# A minibinder against the Rieske iron-sulfur subunit of the cytochrome bc1 complex

The binder covered a patch of β-strands and adjoining loops on the Rieske iron-sulfur subunit of the cytochrome bc1 complex, a surface mixing valines and threonines with charged side chains.

Target sequence: MTVNTPDSAPAPTLSPFTRRTALAVGGLTVATVAAACGSDTTPTSTTPATGGSSAASGGTELAKVADIPDGGSLVVGQVLLARTGEAVVGHSVVCTHAGCPVQAAGANADCNCHGSQYNATTGAVLKGPATQPLAEVAVTVKDGAVLQA

Starting 68-residue minibinder: SAREEIRRIVEREIRLDPDSERDVRANAATRFIRRLAARGELNMSSAMLKRINRMIAEVYPEVKAALQ

The predicted pose of the binder on its target:
């Protein structure tokens, strides 16, 4: 009953993060739970529809071109898309300074962790502390959709 | 020259997708922009980017006609 010790500050001394990372990686089934997989334990012959029913096409569709402002950018998952007219260029959202995800900011992309800023079309650094451009992600436009190659 | 480079890129994109001018122009622009960026030659003004798209639009029919 008297366990109401209100001390937020030190409580997670061992931070669940540290232990969870170790256990989650080694332990269980997180991989199996990567249920992101339509992966059955069977040879998968019975799952031909699992992926296909979703919209699997010859590449993963990231966005429609029309959804990206002309001259602007859009983040979809791990990809920053920049549009210029009908051209769409993709880059990783992983900030090259400390790995935080960038956010679309019009023609630019901003990393809010330490203030790096990038051109979304070229990936070039506009403002540090980052010193290297965003990694390229190959994309292709087909029938108004942006596909990750 | 930039125009000659664009012609080669457009030719390649037409060969990959001969039925869609829109897709060819979009993908050609992307490839050219990436090449300029890799060489440090891309000025990020919107005017430069629009000029690239305009040049591709001008080159496309020339290359299309040359390929039949």
């Amino acid at each position: 009953m008297t366990v109401n010790t209100p001390d937020s500050a030190p409580a997670p001394t061992l931070s669940p993060f540290t232990r969870r990372t170790a256990l989650a990686v080694g332990g269980l089934t997180v991989a199996t739970v990567a249920a992101a997989c339509g992966s059955d334990t069977t040879p998968t012959s019975t799952t031909p529809a699992t992926g296909g029913s979703s919209a699997a096409s010859g590449g993963t569709e990231l966005a429609k071109v029309a959804d990206i402002p002309d001259g602007g950018s859009l983040v979809v998952g791990q990809v920053l898309l920049a549009r210029t007219g009908e051209a769409v260029v993709g880059h990783s959202v992983v900030c090259t300074h400390a790995g935080c995800p960038v956010q679309a900011a019009g023609a630019n992309a901003d990393c809010n962790c330490h203030g790096s800023q990038y051109n979304a079309t070229t990936g070039a650094v506009l403002k540090g502390p980052a010193t290297q451009p965003l990694a390229e992600v190959a994309v292709t436009v087909k029938d108004g959709a942006v596909l990750q190659a | 020259s930039a125009r000659e480079e664009i012609r080669r890129i457009v030719e390649r994109e037409i060969r990959l997708d001969p039925d869609s001018e829109r897709d060819v122009r979009a993908n050609a622009a992307t490839r050219f922009i990436r090449r300029l960026a890799a060489r440090g030659e891309l000025n990020m003004s919107s005017a430069m980017l629009k000029r690239i798209n305009r040049m591709i639009a001008e080159v496309y029919p020339e290359v299309k006609a040359a390929l039949q």

The binder met this patch mainly through helix 2, with further contacts from the flanking loops and helix 3. All structures and outcomes here were predicted, and none was measured.

## Round 1: N43M

Binder Asn43, in the loop after helix 2, had no consistent target contact. With methionine there, the modelled interface improved greatly, and the variant became the running best. Met43 lay against target Leu126. Binder Leu42 shifted its packing from target Thr122 to Ala124 and gained a backbone hydrogen bond to Thr122, while binder Met44 left target Thr121. The longer, nonpolar side chain probably gave the loop a hydrophobic anchor.

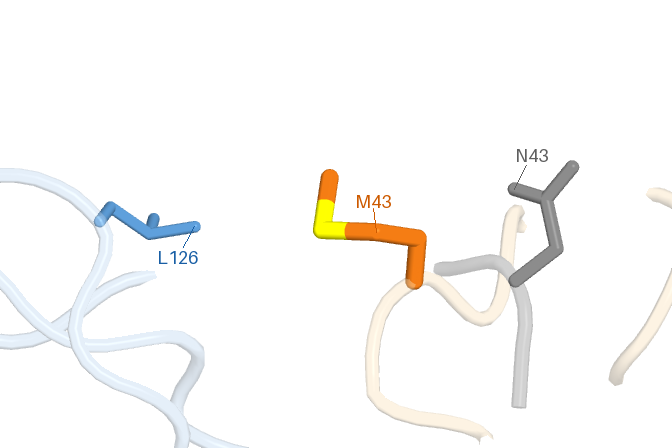
N43M beside target Leu126, with the old side chain gray, the new one orange and the target blue. Here and below, any dashes link polar atoms that lie close in one sampled model; a bond that most other predictions lack is treated as absent in the text.

## Round 2: R22G

Arg22, on binder helix 2, rested against target Glu86. The modelled interface deteriorated with glycine. Gly22 made no lasting contact, so the substitution likely cost a favorable pairing of opposite charges.

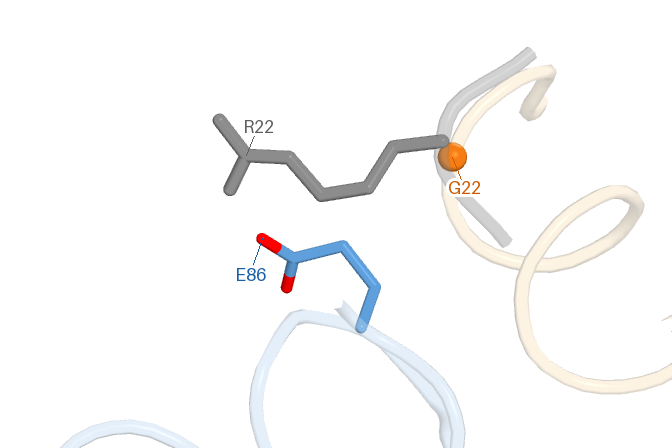
R22G with target Glu86.

## Round 3: I33F

Binder Ile33, on helix 2, only grazed target Thr84, Val89 and Thr121. Phenylalanine made the modelled interface deteriorate sharply. The ring brushed the same residues and target Ala87 without packing firmly, and binder Arg34 lost its packing against target Val89. The extra bulk may have disturbed how the helix sat.

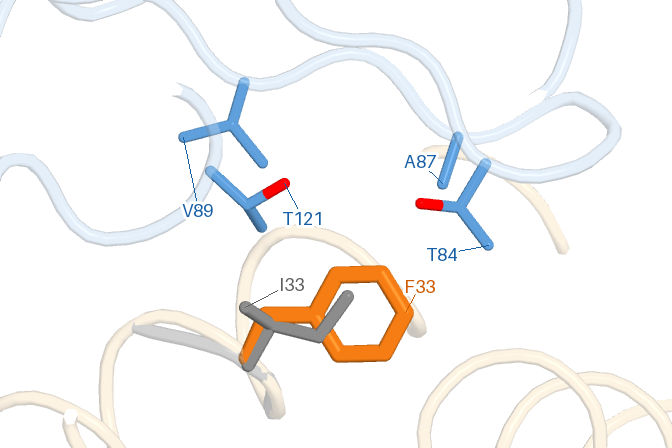
I33F near target Thr84, Ala87, Val89 and Thr121, with the old binder superimposed on the new pose.

## Round 4: D23E/M44R

Binder Asp23, on helix 2, lay against target Lys142 and hydrogen-bonded to the backbone of target Asp143, despite the nearby like charge. Met44, in the binder loop, touched target Thr122. The modelled interface deteriorated severely, and the binder could not be placed reliably. Either a longer acid or a charge replacing methionine might have been responsible.

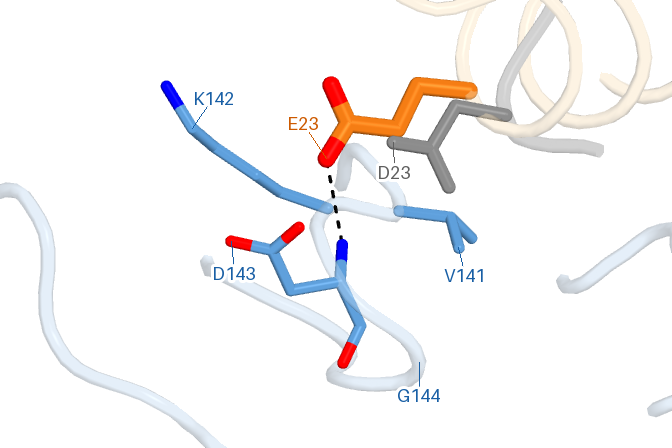
D23E with target Val141, Lys142, Asp143 and Gly144.

## Round 5: I33L

Leucine replaced binder Ile33, which lightly touched target Thr84, Val89 and Thr121. The modelled interface deteriorated greatly, leaving no dependable pose. Since the two residues are isomers, this and the phenylalanine result suggested that isoleucine's β-branched shape mattered beyond its hydrophobicity, perhaps also for the binder's own fold.

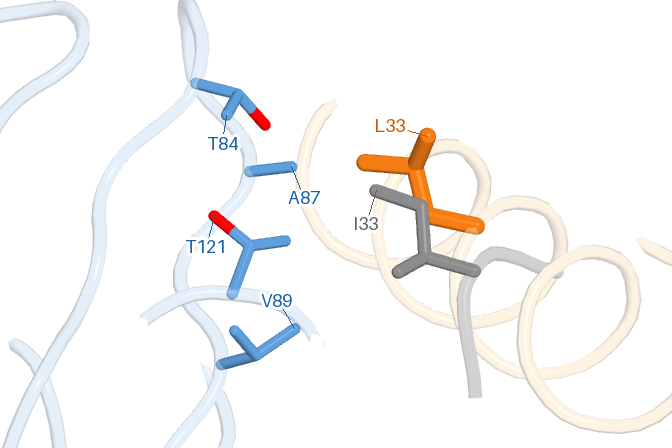
I33L with target Thr84, Ala87, Val89 and Thr121.

## Round 6: N27Q/L42Y

Binder Asn27, on helix 2, contacted target Thr140 and Val141 and hydrogen-bonded to the Val141 backbone. Binder Leu42 held its loop against target Thr122 and Ala124. Together the substitutions made the modelled interface deteriorate markedly. Gln27 kept only Thr140. Tyr42 kept Ala124, but its backbone hydrogen bond moved from Thr122 to target Asn119, and binder Arg34 gained a bond to target His91. Losing Val141 or rearranging the loop could each explain the result.

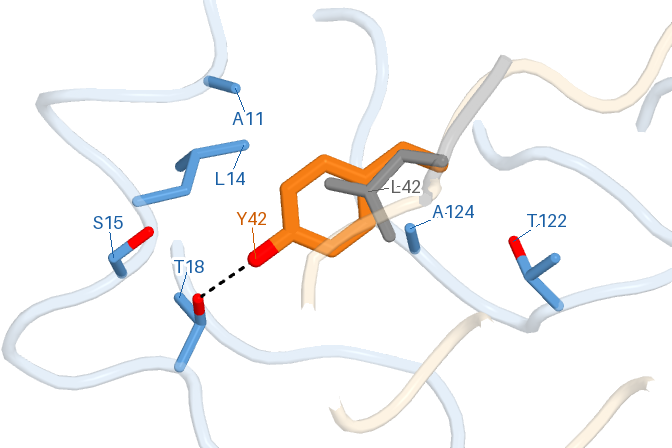
L42Y with target residues including Leu14, Thr18, Thr122 and Ala124, the old binder overlaid on the new pose.

## Round 7: A29P

Ala29, within binder helix 2, made glancing contact with target Ala87. With proline, the modelled interface deteriorated steeply. Pro29 sat more firmly on Ala87 and binder Ile33 on target Thr121, but binder Arg34 and Ala37 lost their packing against target Val89 and Thr122, respectively. Proline lacks a backbone amide hydrogen and probably distorted the helix.

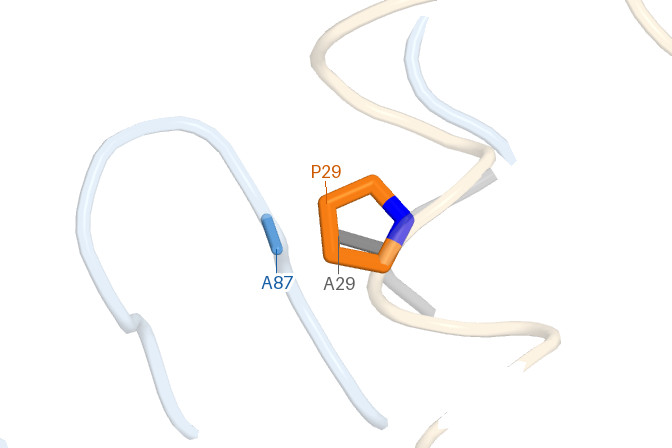
A29P with target Ala87.

## Round 8: A37V

Binder Ala37, late in helix 2, sat against target Thr122. Valine improved the modelled interface and was carried into the running best. Val37 kept that contact, and binder Arg34 gained a hydrogen bond to target His91. The added methyl groups plausibly fitted the threonine more snugly.

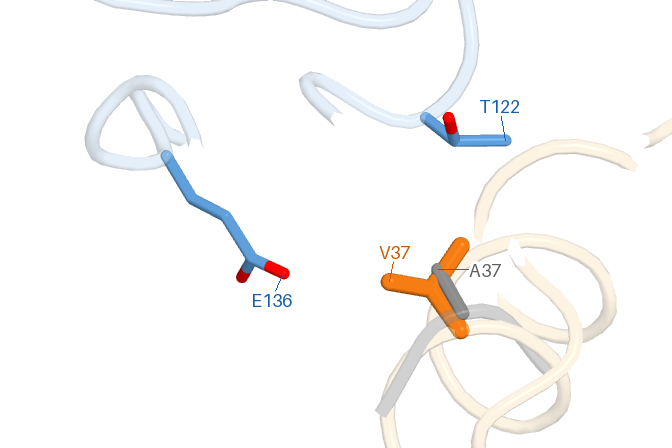
A37V with target Thr122 and Glu136.

## Round 9: T30V

Binder Thr30, midway along helix 2, hydrogen-bonded to the backbone of target Val88 and touched Val89. The modelled interface was essentially unchanged, and the running best kept threonine. Val30 nestled against target Ala87, Val88 and Val89, so nonpolar contact from a similarly shaped side chain apparently offset the lost bond.

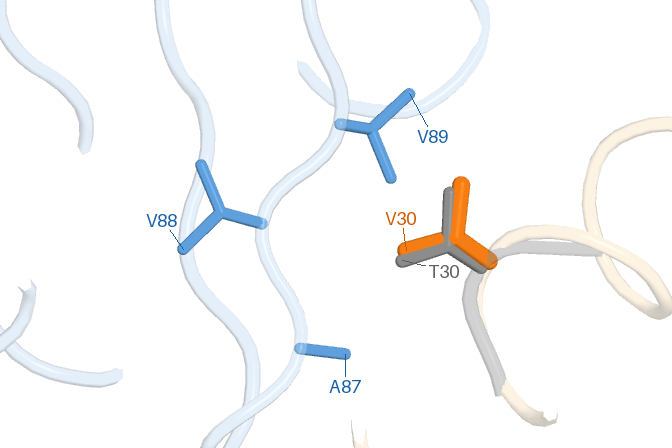
T30V with target Ala87, Val88 and Val89.

## Round 10: T30V/L42K

This round changed binder Thr30, which met target Val88 and Val89, along with binder Leu42, which met target Thr122 and Ala124. The modelled interface deteriorated drastically, and no reliable placement emerged. Because T30V alone had been neutral, lysine was the likely cause, by itself or in combination. Its charge may have suited Ala124 poorly.

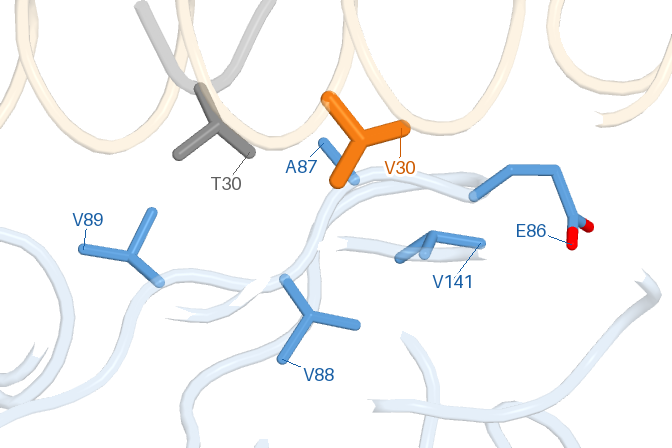
T30V near target Glu86, Ala87, Val88, Val89 and Val141, with the variant superimposed on the earlier pose.

## Round 11: D23Q

Glutamine replaced binder Asp23, the partner of target Lys142 and the Asp143 backbone. A large deterioration of the modelled interface followed, with the binder's position left uncertain. Any relief of repulsion from Asp143 was seemingly outweighed by losing a short acidic side chain beside Lys142.

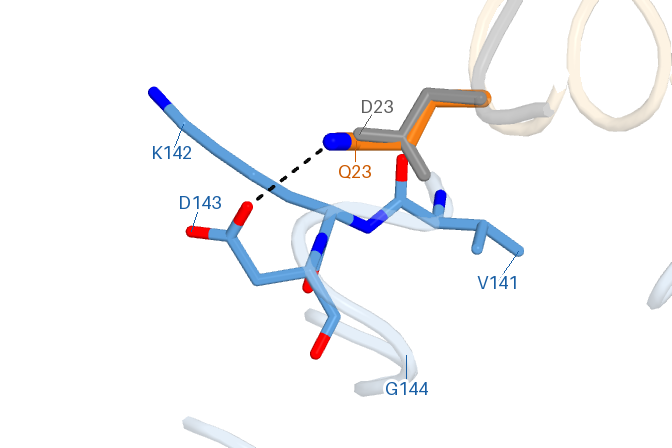
D23Q with target Val141, Lys142, Asp143 and Gly144.

## Round 12: T30D

Binder Thr30, bonded to the target's Val88 backbone and resting on Val89, became aspartate. The modelled interface deteriorated greatly and gave no trustworthy pose. Given that valine was tolerated, the likely problem was burying a charge against a nonpolar stretch of strand.

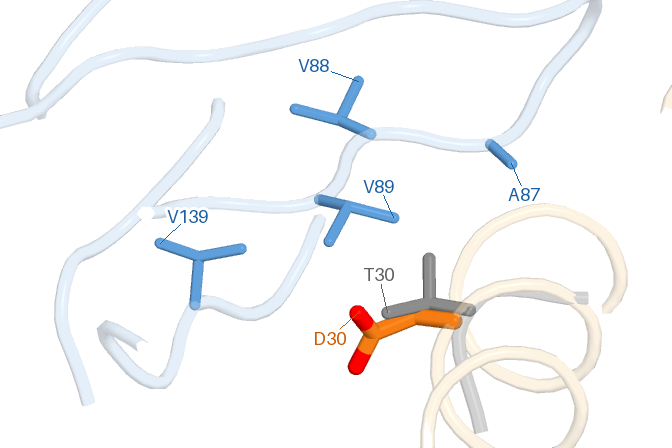
T30D with target Ala87, Val88, Val89 and Val139.

## Round 13: R22E/R34K

Binder Arg22 touched target Glu86. Farther along helix 2, Arg34 lay against target Val89, formed a salt bridge with Glu136, and hydrogen-bonded to His91 and the backbones of Gly90 and Val137. The modelled interface deteriorated. Glu22 found no stable partner, Lys34 merely skimmed target Val89, Glu136 and Ala138, and binder Asn53 lost a hydrogen bond to target Thr84. Repulsion from Glu86 and the loss of arginine's branched array of hydrogen-bond donors may both have contributed.

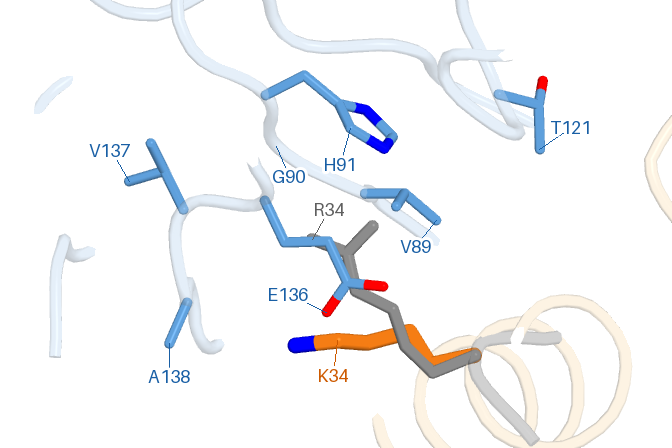
R34K with target residues including Val89, Gly90, His91, Glu136 and Val137.

## Round 14: D23Y

Tyrosine took the place of binder Asp23 beside target Lys142 and Asp143. The modelled interface deteriorated severely, with no convincing placement of the binder. As with glutamine, a larger, neutral side chain probably could not reproduce aspartate's close polar fit.

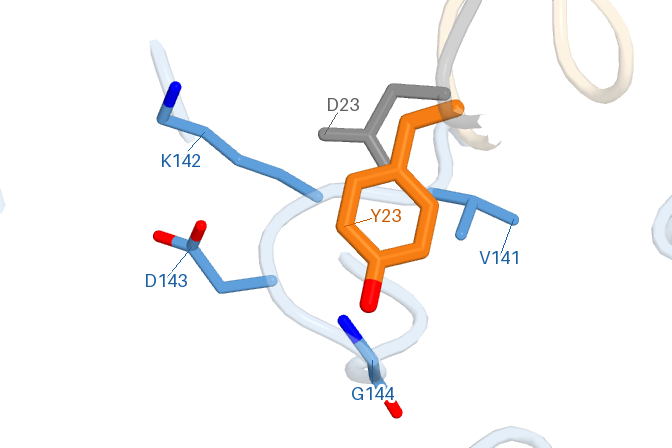
D23Y with target Val141, Lys142, Asp143 and Gly144.

## Round 15: D17Y/E41V

In the binder loops flanking helix 2, Asp17 formed a salt bridge with target Lys142, and Glu41 grazed target Thr122. The modelled interface improved, and both substitutions joined the running best. Tyr17 gave up the salt bridge and only brushed target Thr140 and Val141, while Val41 still grazed Thr122. These contacts did not explain the gain, and neither substitution was tested alone.

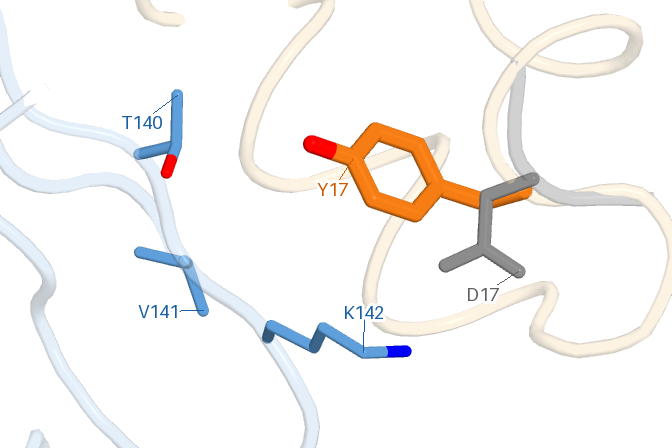
D17Y with target Thr140, Val141 and Lys142.

## Round 16: A26G

Binder Ala26, on helix 2, was tucked against target Glu86 and Val141. With glycine, the modelled interface deteriorated sharply and the pose became unreliable. Removing the methyl group likely sacrificed close packing and loosened the helix.

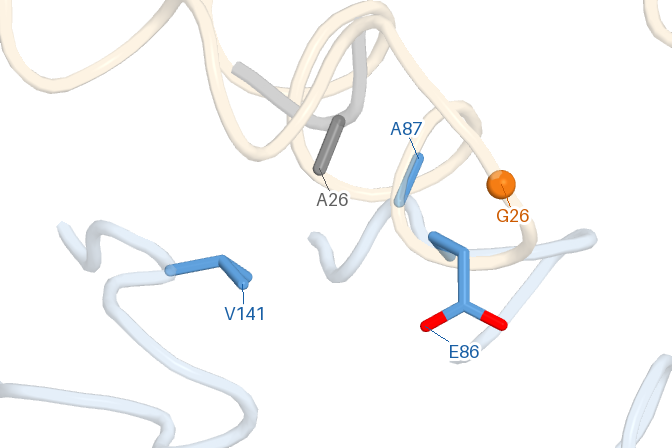
A26G near target Glu86, Ala87 and Val141, with the variant overlaid on the earlier pose.

## Round 17: I33K

Binder Ile33 by now sat firmly against target Val89 and Thr121. Lysine caused the modelled interface to deteriorate greatly, leaving no well-defined pose. A flexible, charged chain presumably could not supply the compact, β-branched shape that leucine and phenylalanine had also lacked.

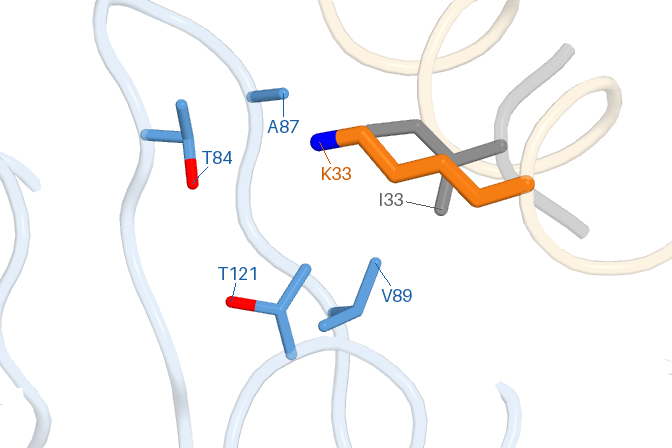
I33K with target Thr84, Ala87, Val89 and Thr121.

## The final design and what the target favored

The overall best design carried D17Y/A37V/E41V/N43M. Its modelled interface was confidently predicted and greatly improved over the start.

Final sequence: SAREEIRRIVEREIRLYPDSERDVRANAATRFIRRLVARGVLMMSSAMLKRINRMIAEVYPEVKAALQ

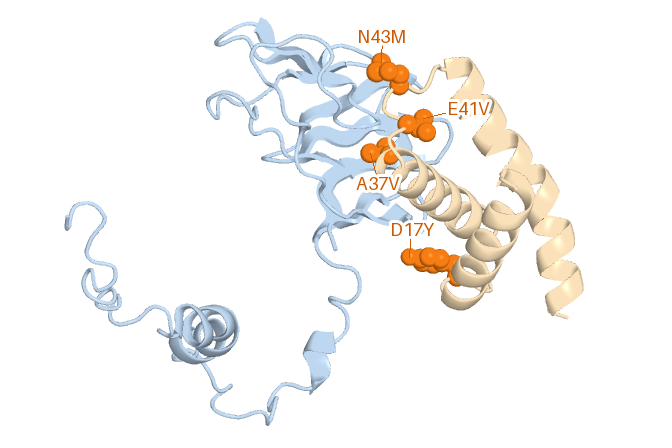
The final complex, with the target pale blue, the binder pale orange and the side chains changed from the start as orange spheres.

The predictions favored a helix with a closely fitted face. Binder Ala26 supplied a small methyl group against target Val141, position 30 accepted the uncharged, β-branched threonine or valine, and position 33 preferred isoleucine against target Val89 and Thr121. Binder Asp23, Asn27 and Arg34 hydrogen-bonded to the target backbone, with Arg34 also pairing with target Glu136, although Asn27 and Arg34 were changed only alongside other residues.

Toward the edges, the predictions rewarded nonpolar contact, from binder Met43 on target Leu126 and binder Val37 on target Thr122. They also favored keeping binder Arg22 and Leu42 and adding Tyr17 and Val41 as a pair. Binder Leu49 and Asn53 contacted target Thr84 but were never varied. On the binder, the predictions argued against glycine or proline in helix 2, charge at positions 30, 33 and probably 42, longer replacements for Asp23, and reshaping Ile33.